Nanobody substitutions against a bacterial DUF779 protein

The target, a bacterial DUF779 domain-containing protein: MTTVHITARAADAVTRVRAARAGALTFTIDGGCCEGTAPHLFEDAVLAGGAERIGDVAGVPVYLQPAMAAPYRAATVTIDVVDDPTSDAMSLETEYGLRFVLREGRVESS

The starting nanobody: DVQLQASGGGSVQAGGSLRLSCVASQNISSILKMGWYRQVPGSQRERVALIQRDRIKYAGSVEGRFTISRDNAKNSIYLQMNNLKPEDSAVYYCRALKNNSYWGQGTQVTVSS

Predicted structure:
Amino acid sequence: MTTVHITARAADAVTRVRAARAGALTFTIDGGCCEGTAPHLFEDAVLAGGAERIGDVAGVPVYLQPAMAAPYRAATVTIDVVDDPTSDAMSLETEYGLRFVLREGRVESS
Amino acid sequence: DVQLQASGGGSVQAGGSLRLSCVASQNISSILKMGWYRQVPGSQRERVALIQRDRIKYAGSVEGRFTISRDNAKNSIYLQMNNLKPEDSAVYYCRALKNNSYWGQGTQVTVSS
């Protein structure tokens, strides 16, 4: 089973996205097109079949897409955020010049 | 669920031009981010151009030659490709962010030297 945490600054980013939206927020962890595995934040998400809910962070459910199940079995991961004004990610936080990232293990907030 | 229909590919001589179109099944004014990607067999897809609100980003290899645009009234984005080179040959895909990330079917662009 995968364990998921979130940093304080990433939780603040979730709060900022939530303030602008009425729908339910969801994180999905999947491989990016041009970069490695990352959390993606969607509103009213349509999930791929077989996605596994691995926890909740900052009041947001987190799903692990099927392709990620084997690599992350028994892993601990942390959702963090970095500044990235030109991010390619297909994720809601990019509207604010941010990009959610996945860190190995439990990471203290910045 | 968003469906994307890409078209406008074809064969052209080096130095030529093509215009790709991508029509969305839903009102694109509610779609945060859209773009064009391309793929050569055996390689990963690469980002060619992205549009997010009024922000536009291009791959360095196409900047100055390609132009992405959006027409909300026609629920479409476009890629105007000028001064085409053989290395631009690829399958081109459009992509959109809404309640998930969605891909269109590809359209083949072939540039002869």
């Amino acid at each position: 089973m995968t364990t998921v945490h979130i940093t304080a600054r990433a939780a603040d980013a979730v709060t900022r996205v939530r303030a602008a939206r009425a729908g339910a927020l969801t994180f999905t962890i999947d491989g990016g097109c041009c970069e490695g595995t990352a959390p993606h934040l969607f509103e009213d998400a349509v999930l791929a079949g077989g996605a596994e809910r691995i926890g909740d962070v900052a009041g947001v459910p987190v799903y692990l897409q099927p392709a990620m199940a084997a690599p992350y079995r028994a892993a601990t991961v942390t959702i963090d955020v970095v500044d990235d004004p030109t991010s390619d990610a297909m994720s809601l936080e990019t509207e604010y010049g941010l990009r959610f990232v996945l860190r190995e293990g439990r990471v203290e907030s910045s | 669920d968003v469906q994307l229909q890409a078209s406008g590919g074809g064969s052209v001589q080096a130095g030529g031009s093509l215009r790709l179109s991508c029509v969305a099944s839903q009102n694109i004014s509610s779609i945060l981010k859209m773009g064009w990607y391309r793929q050569v067999p055996g390689s990963q897809r690469e980002r060619v151009a992205l549009i997010q609100r009024d922000r536009i980003k291009y791959a360095g290899s196409v900047e100055g030659r390609f132009t992405i645009s959006r027409d909300n009234a026609k629920n479409s984005i476009y890629l105007q490709m000028n001064n085409l080179k053989p290395e631009d040959s690829a399958v081109y895909y459009c992509r959109a962010l809404k309640n998930n990330s969605y891909w269109g079917q590809g359209t083949q662009v072939t540039v002869s030297s």

The site centers on a target loop running from Pro85 to Ser91 and the helical residues Leu92, Thr94 and Glu95 just beyond it. It also takes in Cys33, Cys34 and the strand-to-loop stretch from Phe42 to Val46. The nanobody meets this surface with all three CDRs and part of its framework. Numbering is sequential along each chain, with no antibody scheme applied.

All structures and binding effects here are computed, and would need confirming by experiment. Each design is made from, and compared with, the incumbent, the best design up to that point.

Design 1. With D54Y in CDR2, predicted affinity decreases sharply. The binder's Asp54 has no steady partner on the target, and the tyrosine only grazes target Glu95. The large ring gains almost nothing here, but the contacts do not explain so heavy a penalty.

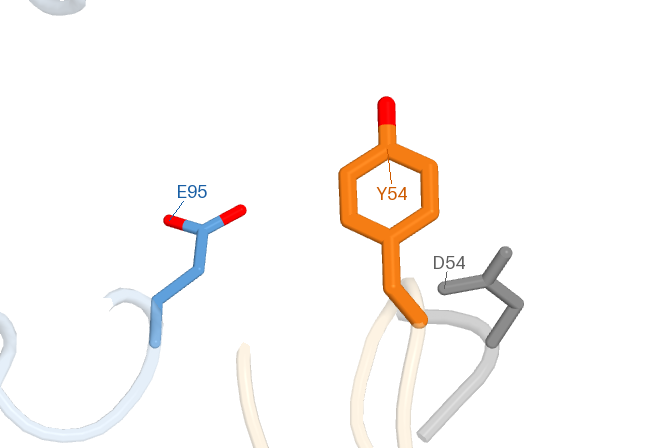
D54Y near target Glu95, with the old binder laid onto the new pose; in the close-ups the old side chain is gray, the new one orange and target residues blue. Only one of the repeated predictions is pictured each time, with dashes for its possible hydrogen bonds; the text follows the consensus of the predictions, so the two can differ.

Design 2. L32D and K33R in CDR1, with N100F in CDR3, rank far worse, and the complex can no longer be modelled reliably. In the incumbent, Leu32 rests against target Glu95 and Asn100 hydrogen bonds to the backbone of target Val46. The binder's Lys33 lies against target Met90 while hydrogen bonding to Thr94 and the backbone of Ser87 and Ala89. An aspartate might repel the target's glutamate, and arginine might not fit the lysine's network, but the effects cannot be separated.

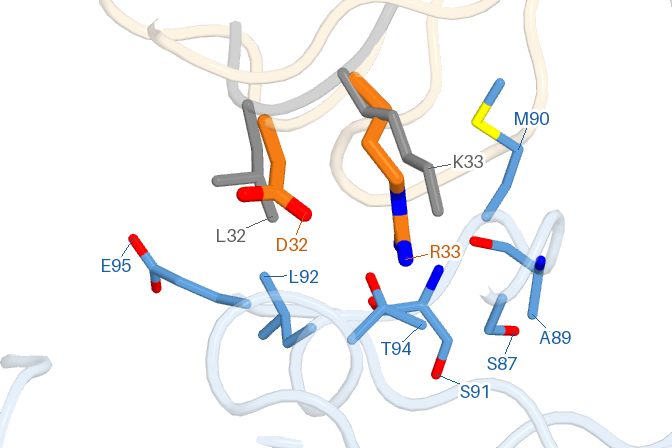
K33R and L32D laid onto the earlier pose, with target Ser87, Ala89, Met90, Thr94 and Glu95.

Design 3. The CDR3 set R95T, L97M and N100R is strongly disfavored by the calculation, which finds no dependable binding mode. The binder's Arg95 and Leu97 both normally lean on target Met90, with the leucine also reaching Phe42 and Ser91. Changing both may dismantle the packing around the methionine, although replacing the binder's Asn100 could contribute too.

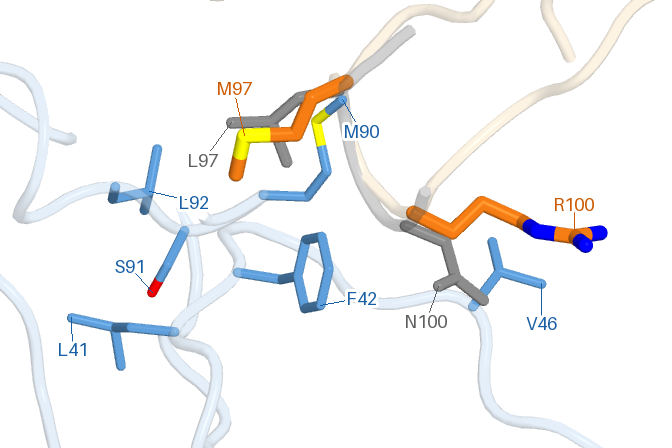
L97M and N100R with target Phe42, Val46, Met90 and Ser91.

Design 4. Q52R in CDR2 and S101P in CDR3 together rank better, and this design becomes the incumbent. The binder's Gln52 only brushes target Thr94 and Glu95, whereas arginine hydrogen bonds to the backbone of target Pro85. At binder position 101, serine against target Met90 gives way to proline against target Phe42, a reasonable pairing of nonpolar rings.

The rest of the interface adjusts. Framework Tyr37 gains target Met90, and framework Arg47 gains packing with target Cys34 and a salt bridge to Glu35. Meanwhile the binder's Arg53 gives up its packing and salt bridge with target Glu95, and its Leu97 leaves target Phe42. Neither substitution can take the credit alone.

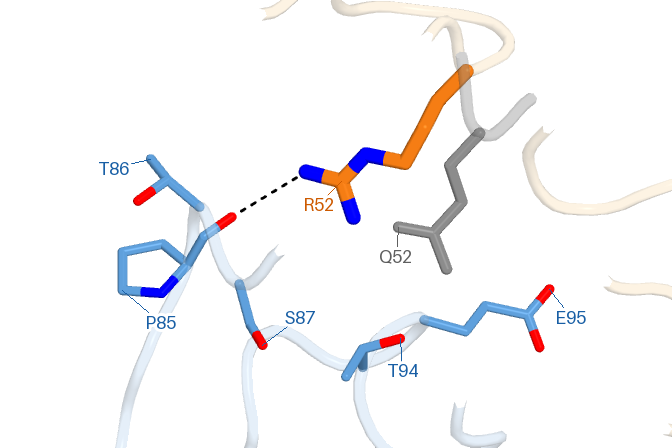
Q52R with target Pro85, Thr86, Ser87, Thr94 and Glu95.

Design 5. R95M by itself is far inferior by the score and leaves the binder's placement uncertain. The binder's Arg95 packs against target Met90, a job methionine might seem able to do. The contact therefore does not explain the result; perhaps the charged end of the arginine suits this acidic target or helps hold CDR3 in shape.

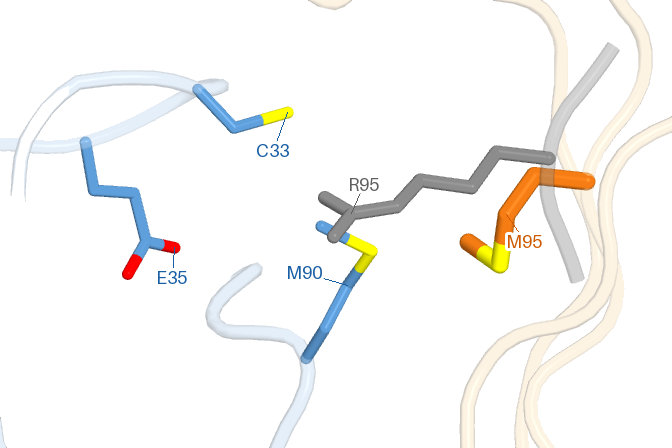
R95M with target Cys33, Glu35 and Met90.

Design 6. Predicted affinity decreases with K57L in CDR2. The binder's Lys57 hydrogen bonds to the backbone of target Thr86, and both packs and forms a salt bridge with target Asp88. Leucine keeps only the packing, which suggests that the polar tip matters. The framework also slips: Tyr37 loses target Met90, and Arg47 loses its links to target Glu35 and the Asp88 backbone.

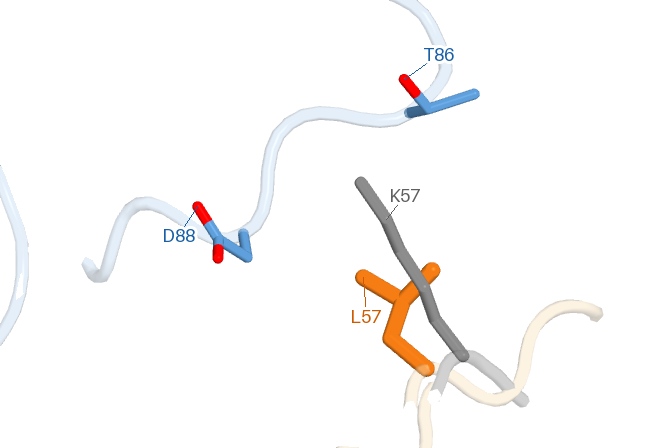
K57L with target Thr86 and Asp88.

Design 7. The combination of K33L, L50I and R55N ranks worse. The binder's Leu33 lies against target Asp88 and Met90 but can make none of the lysine's hydrogen bonds. Its Ile50 meets target Asp88 much as leucine does, while its Asn55 trades the arginine's packing on target Thr86 for a glancing contact with Pro85. The binder's Lys57 also loses its polar bonds to target Thr86 and Asp88, and Arg47 its bond to the Asp88 backbone. A thinner polar network on this loop is a plausible cause, though no one substitution is isolated.

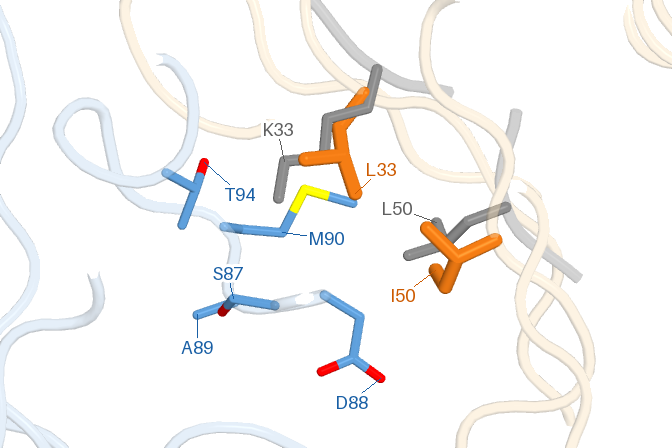
K33L and L50I with target Ser87, Asp88, Ala89, Met90 and Thr94.

Design 8. K57R leaves predicted affinity essentially unchanged, and the incumbent stays. The binder's arginine preserves the hydrogen bond to the target Thr86 backbone and the salt bridge with Asp88, though not the packing. Nearby, the binder's Arg52 picks up the backbone of target Ser87. Set beside the leucine result, this suggests that either long, basic side chain will serve.

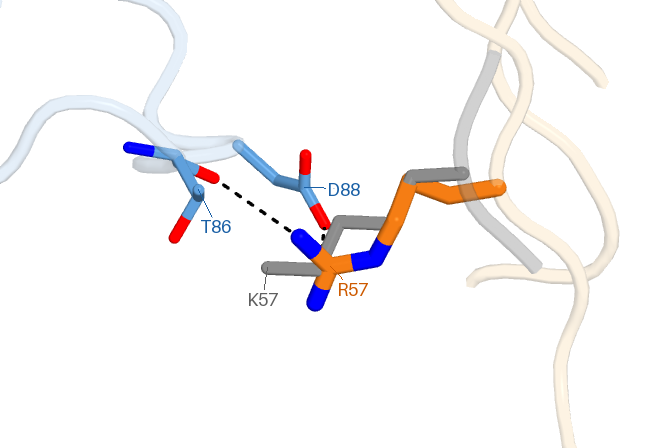
K57R with target Thr86 and Asp88.

Design 9. N100E in CDR3 is favored by the calculation and is carried forward. In the incumbent, the binder's Asn100 simply rests on target Phe42. Glutamate keeps that contact, adds target Ala45 and hydrogen bonds to the Val46 backbone, as asparagine does in the starting complex. Its extra methylene probably lets it pack and reach the backbone at once. The design gains even though the binder's Arg47 loses its hydrogen bond to the target Asp88 backbone.

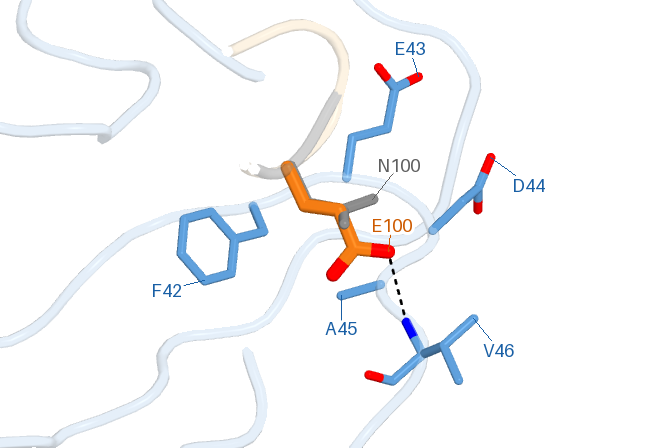
N100E with target Phe42, Glu43, Asp44, Ala45 and Val46.

Design 10. S30T, D54Y and K57R together rank about level with the incumbent and are not retained. Binder positions 30 and 54 have no steady target contact before or after. The binder's Arg57 bonds to both the backbone and side chain of target Thr86 and keeps the Asp88 salt bridge. Tyrosine at binder position 54 is thus tolerated here, so its earlier penalty seems to depend on context.

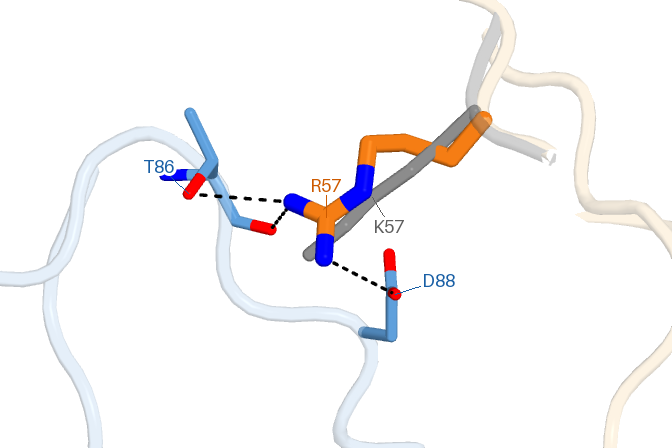
K57R with target Thr86 and Asp88.

Design 11. K57R alone, now on the Glu100 background, again ties by the score, and lysine stays. This time the binder's arginine holds only the backbone of target Thr86, without the lysine's packing or salt bridge at Asp88. That particular salt bridge may be less decisive than it looks, since the Thr86 hydrogen bond is what the level-ranking arginine variants share.

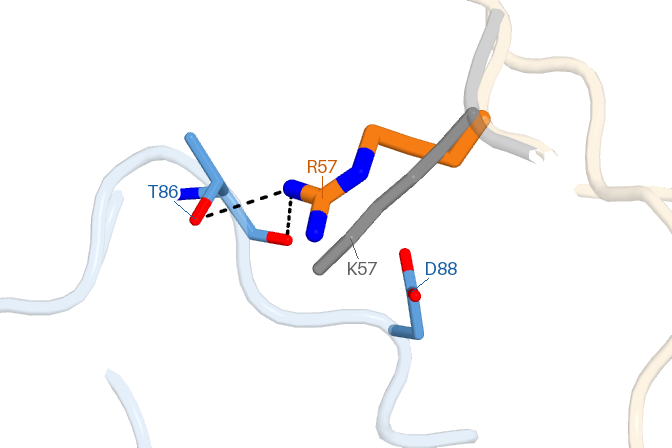
K57R with target Thr86 and Asp88.

Design 12. R95Y causes a large decrease in predicted affinity, with no trustworthy model of the complex. An aromatic ring evidently substitutes no better than methionine for the binder's Arg95 beside target Met90. Hydrophobic bulk seems insufficient, and the arginine's charge or shape may be what counts.

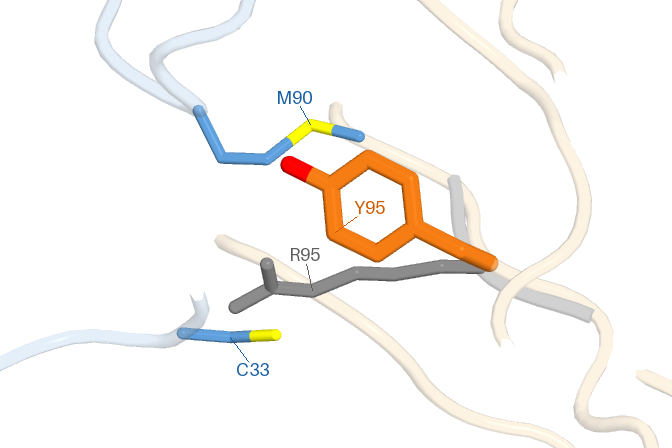
R95Y laid onto the earlier pose, with target Cys33 and Met90.

Design 13. R53G, L97K and P101W rank far worse, and the binder finds no well-defined position. In the incumbent, Arg53 makes only faint contact with target Glu95, but Leu97 covers target Met90 and Ser91, and Pro101 sits against target Phe42 and Met90. A charge and a bulky indole could each disturb this largely nonpolar patch, while the glycine could loosen CDR2.

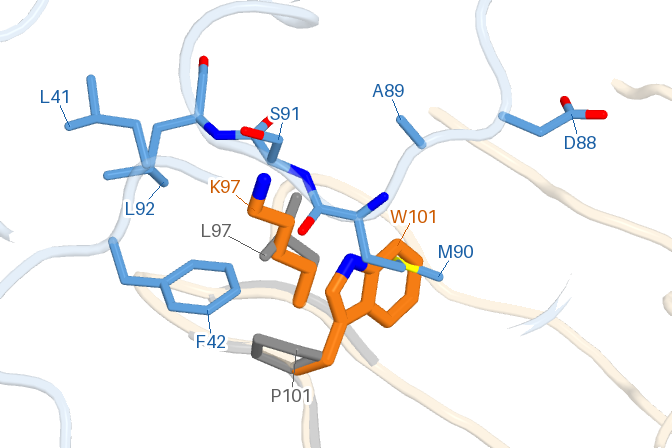
P101W and L97K laid onto the earlier pose, with target Phe42, Met90 and Ser91.

Design 14. The calculation strongly disfavors K33N and cannot place the binder with confidence. This single substitution isolates the importance of the binder's Lys33. Asparagine can donate hydrogen bonds, but it is neutral and probably too short to lie along target Met90 while reaching Ser87, Ala89 and Thr94.

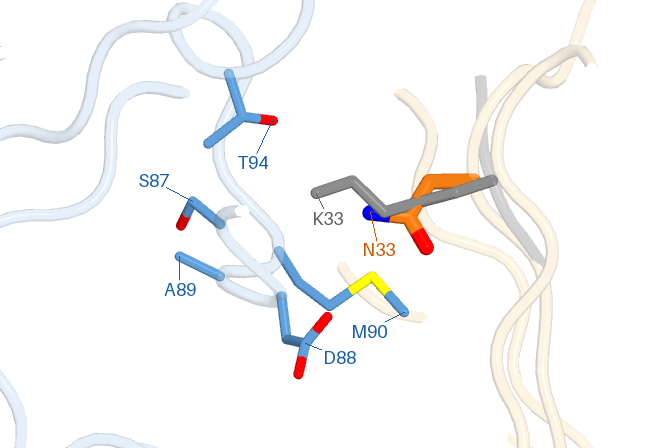
K33N laid onto the earlier pose, with target Ser87, Asp88, Ala89, Met90 and Thr94.

Design 15. E100G is inferior by the score. Without a side chain, binder position 100 loses target Ala45 and the Val46 hydrogen bond, and scarcely meets Phe42. The neighboring Pro101 also comes away from target Met90. This supports the idea that the glutamate's reach helps seat CDR3, although added backbone flexibility may also play a part.

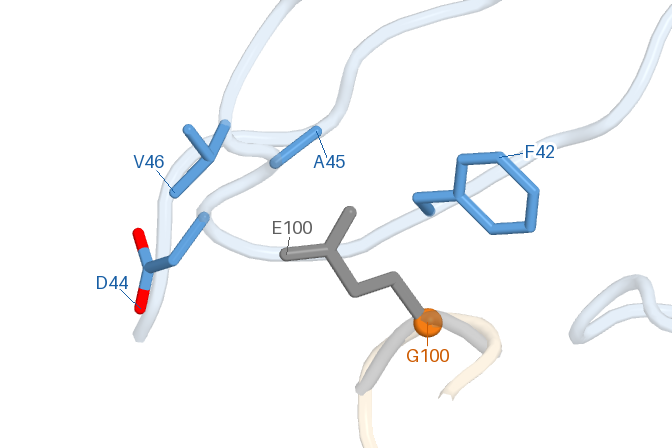
E100G with target Phe42, Asp44, Ala45 and Val46.

Design 16. With D54Y, R55G and K57R, all in CDR2, predicted affinity increases and the incumbent changes. Unlike the aspartate it replaces, the binder's Tyr54 lies against target Thr86 and Ser87 and hydrogen bonds to the Ser87 backbone. The binder's Gly55 surrenders the arginine's packing on target Thr86. Its Arg57 keeps all the lysine's contacts and adds a hydrogen bond to that threonine's side chain.

Design 10 has the same tyrosine and arginine without a gain, and there the ring finds no partner. Removing the side chain at binder position 55 may clear room, or relax the turn, so that the tyrosine can reach the target. R55G is never tested alone, so the gain belongs to the combination.

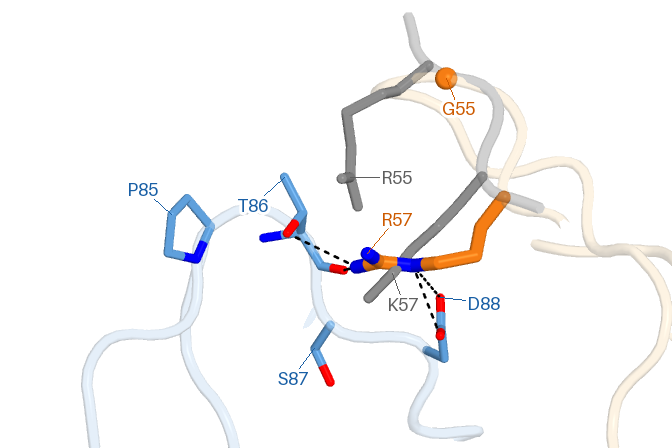
K57R and R55G with target Pro85, Thr86, Ser87 and Asp88.

Design 17. L97F with K98Y in CDR3 ranks far worse and yields no convincing complex. The incumbent's Leu97 fits against target Met90 and Ser91, while its Lys98 only skims target Arg21 and Leu92. Phenylalanine may be too bulky for the leucine's place, but an effect of the tyrosine on CDR3 cannot be excluded.

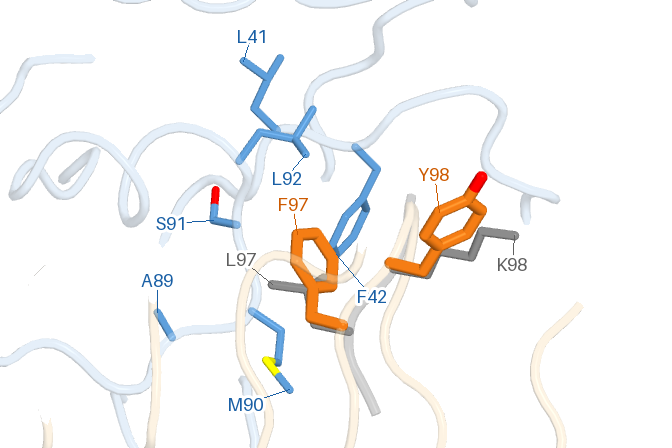
L97F and K98Y laid onto the earlier pose, with target Phe42, Met90, Ser91 and Leu92.

The best overall is design 16, which carries Q52R, D54Y, R55G, K57R, N100E and S101P. It ranks far better than the starting nanobody, and its interface is predicted with confidence.

Its sequence: DVQLQASGGGSVQAGGSLRLSCVASQNISSILKMGWYRQVPGSQRERVALIRRYGIRYAGSVEGRFTISRDNAKNSIYLQMNNLKPEDSAVYYCRALKNEPYWGQGTQVTVSS

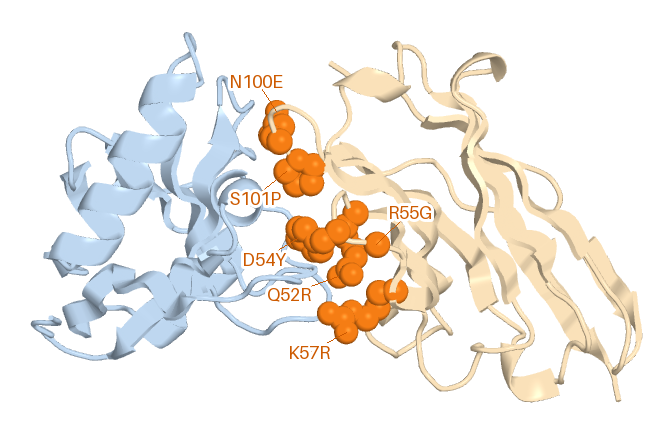
The whole final complex, with the target pale blue, the binder pale orange and side chains that differ from the start as orange spheres.

For this target, the predictions favor long, basic binder side chains along the Thr86 to Ala89 loop. Lys33 ties the target's backbone to Thr94, while Arg47, Arg52 and Arg57 surround target Asp88 with salt bridges. Lysine serves about as well as arginine at binder position 57, and Tyr54 is favored only in the design that also has Gly55.

Around target Met90 and Phe42, the predictions favor close packing from the binder's Tyr37, Arg95, Leu97 and Pro101, with Glu100 extending to target Ala45 and the Val46 backbone. The framework's Tyr37 and Trp103 cover target Cys33, though neither is varied here.

The substitutions to avoid, by the calculation, are asparagine at binder position 33, leucine at 57, methionine or tyrosine at 95, and glycine at 100. Every design replacing Lys33 or Leu97 ranks worse, although the leucine is only ever changed alongside other residues.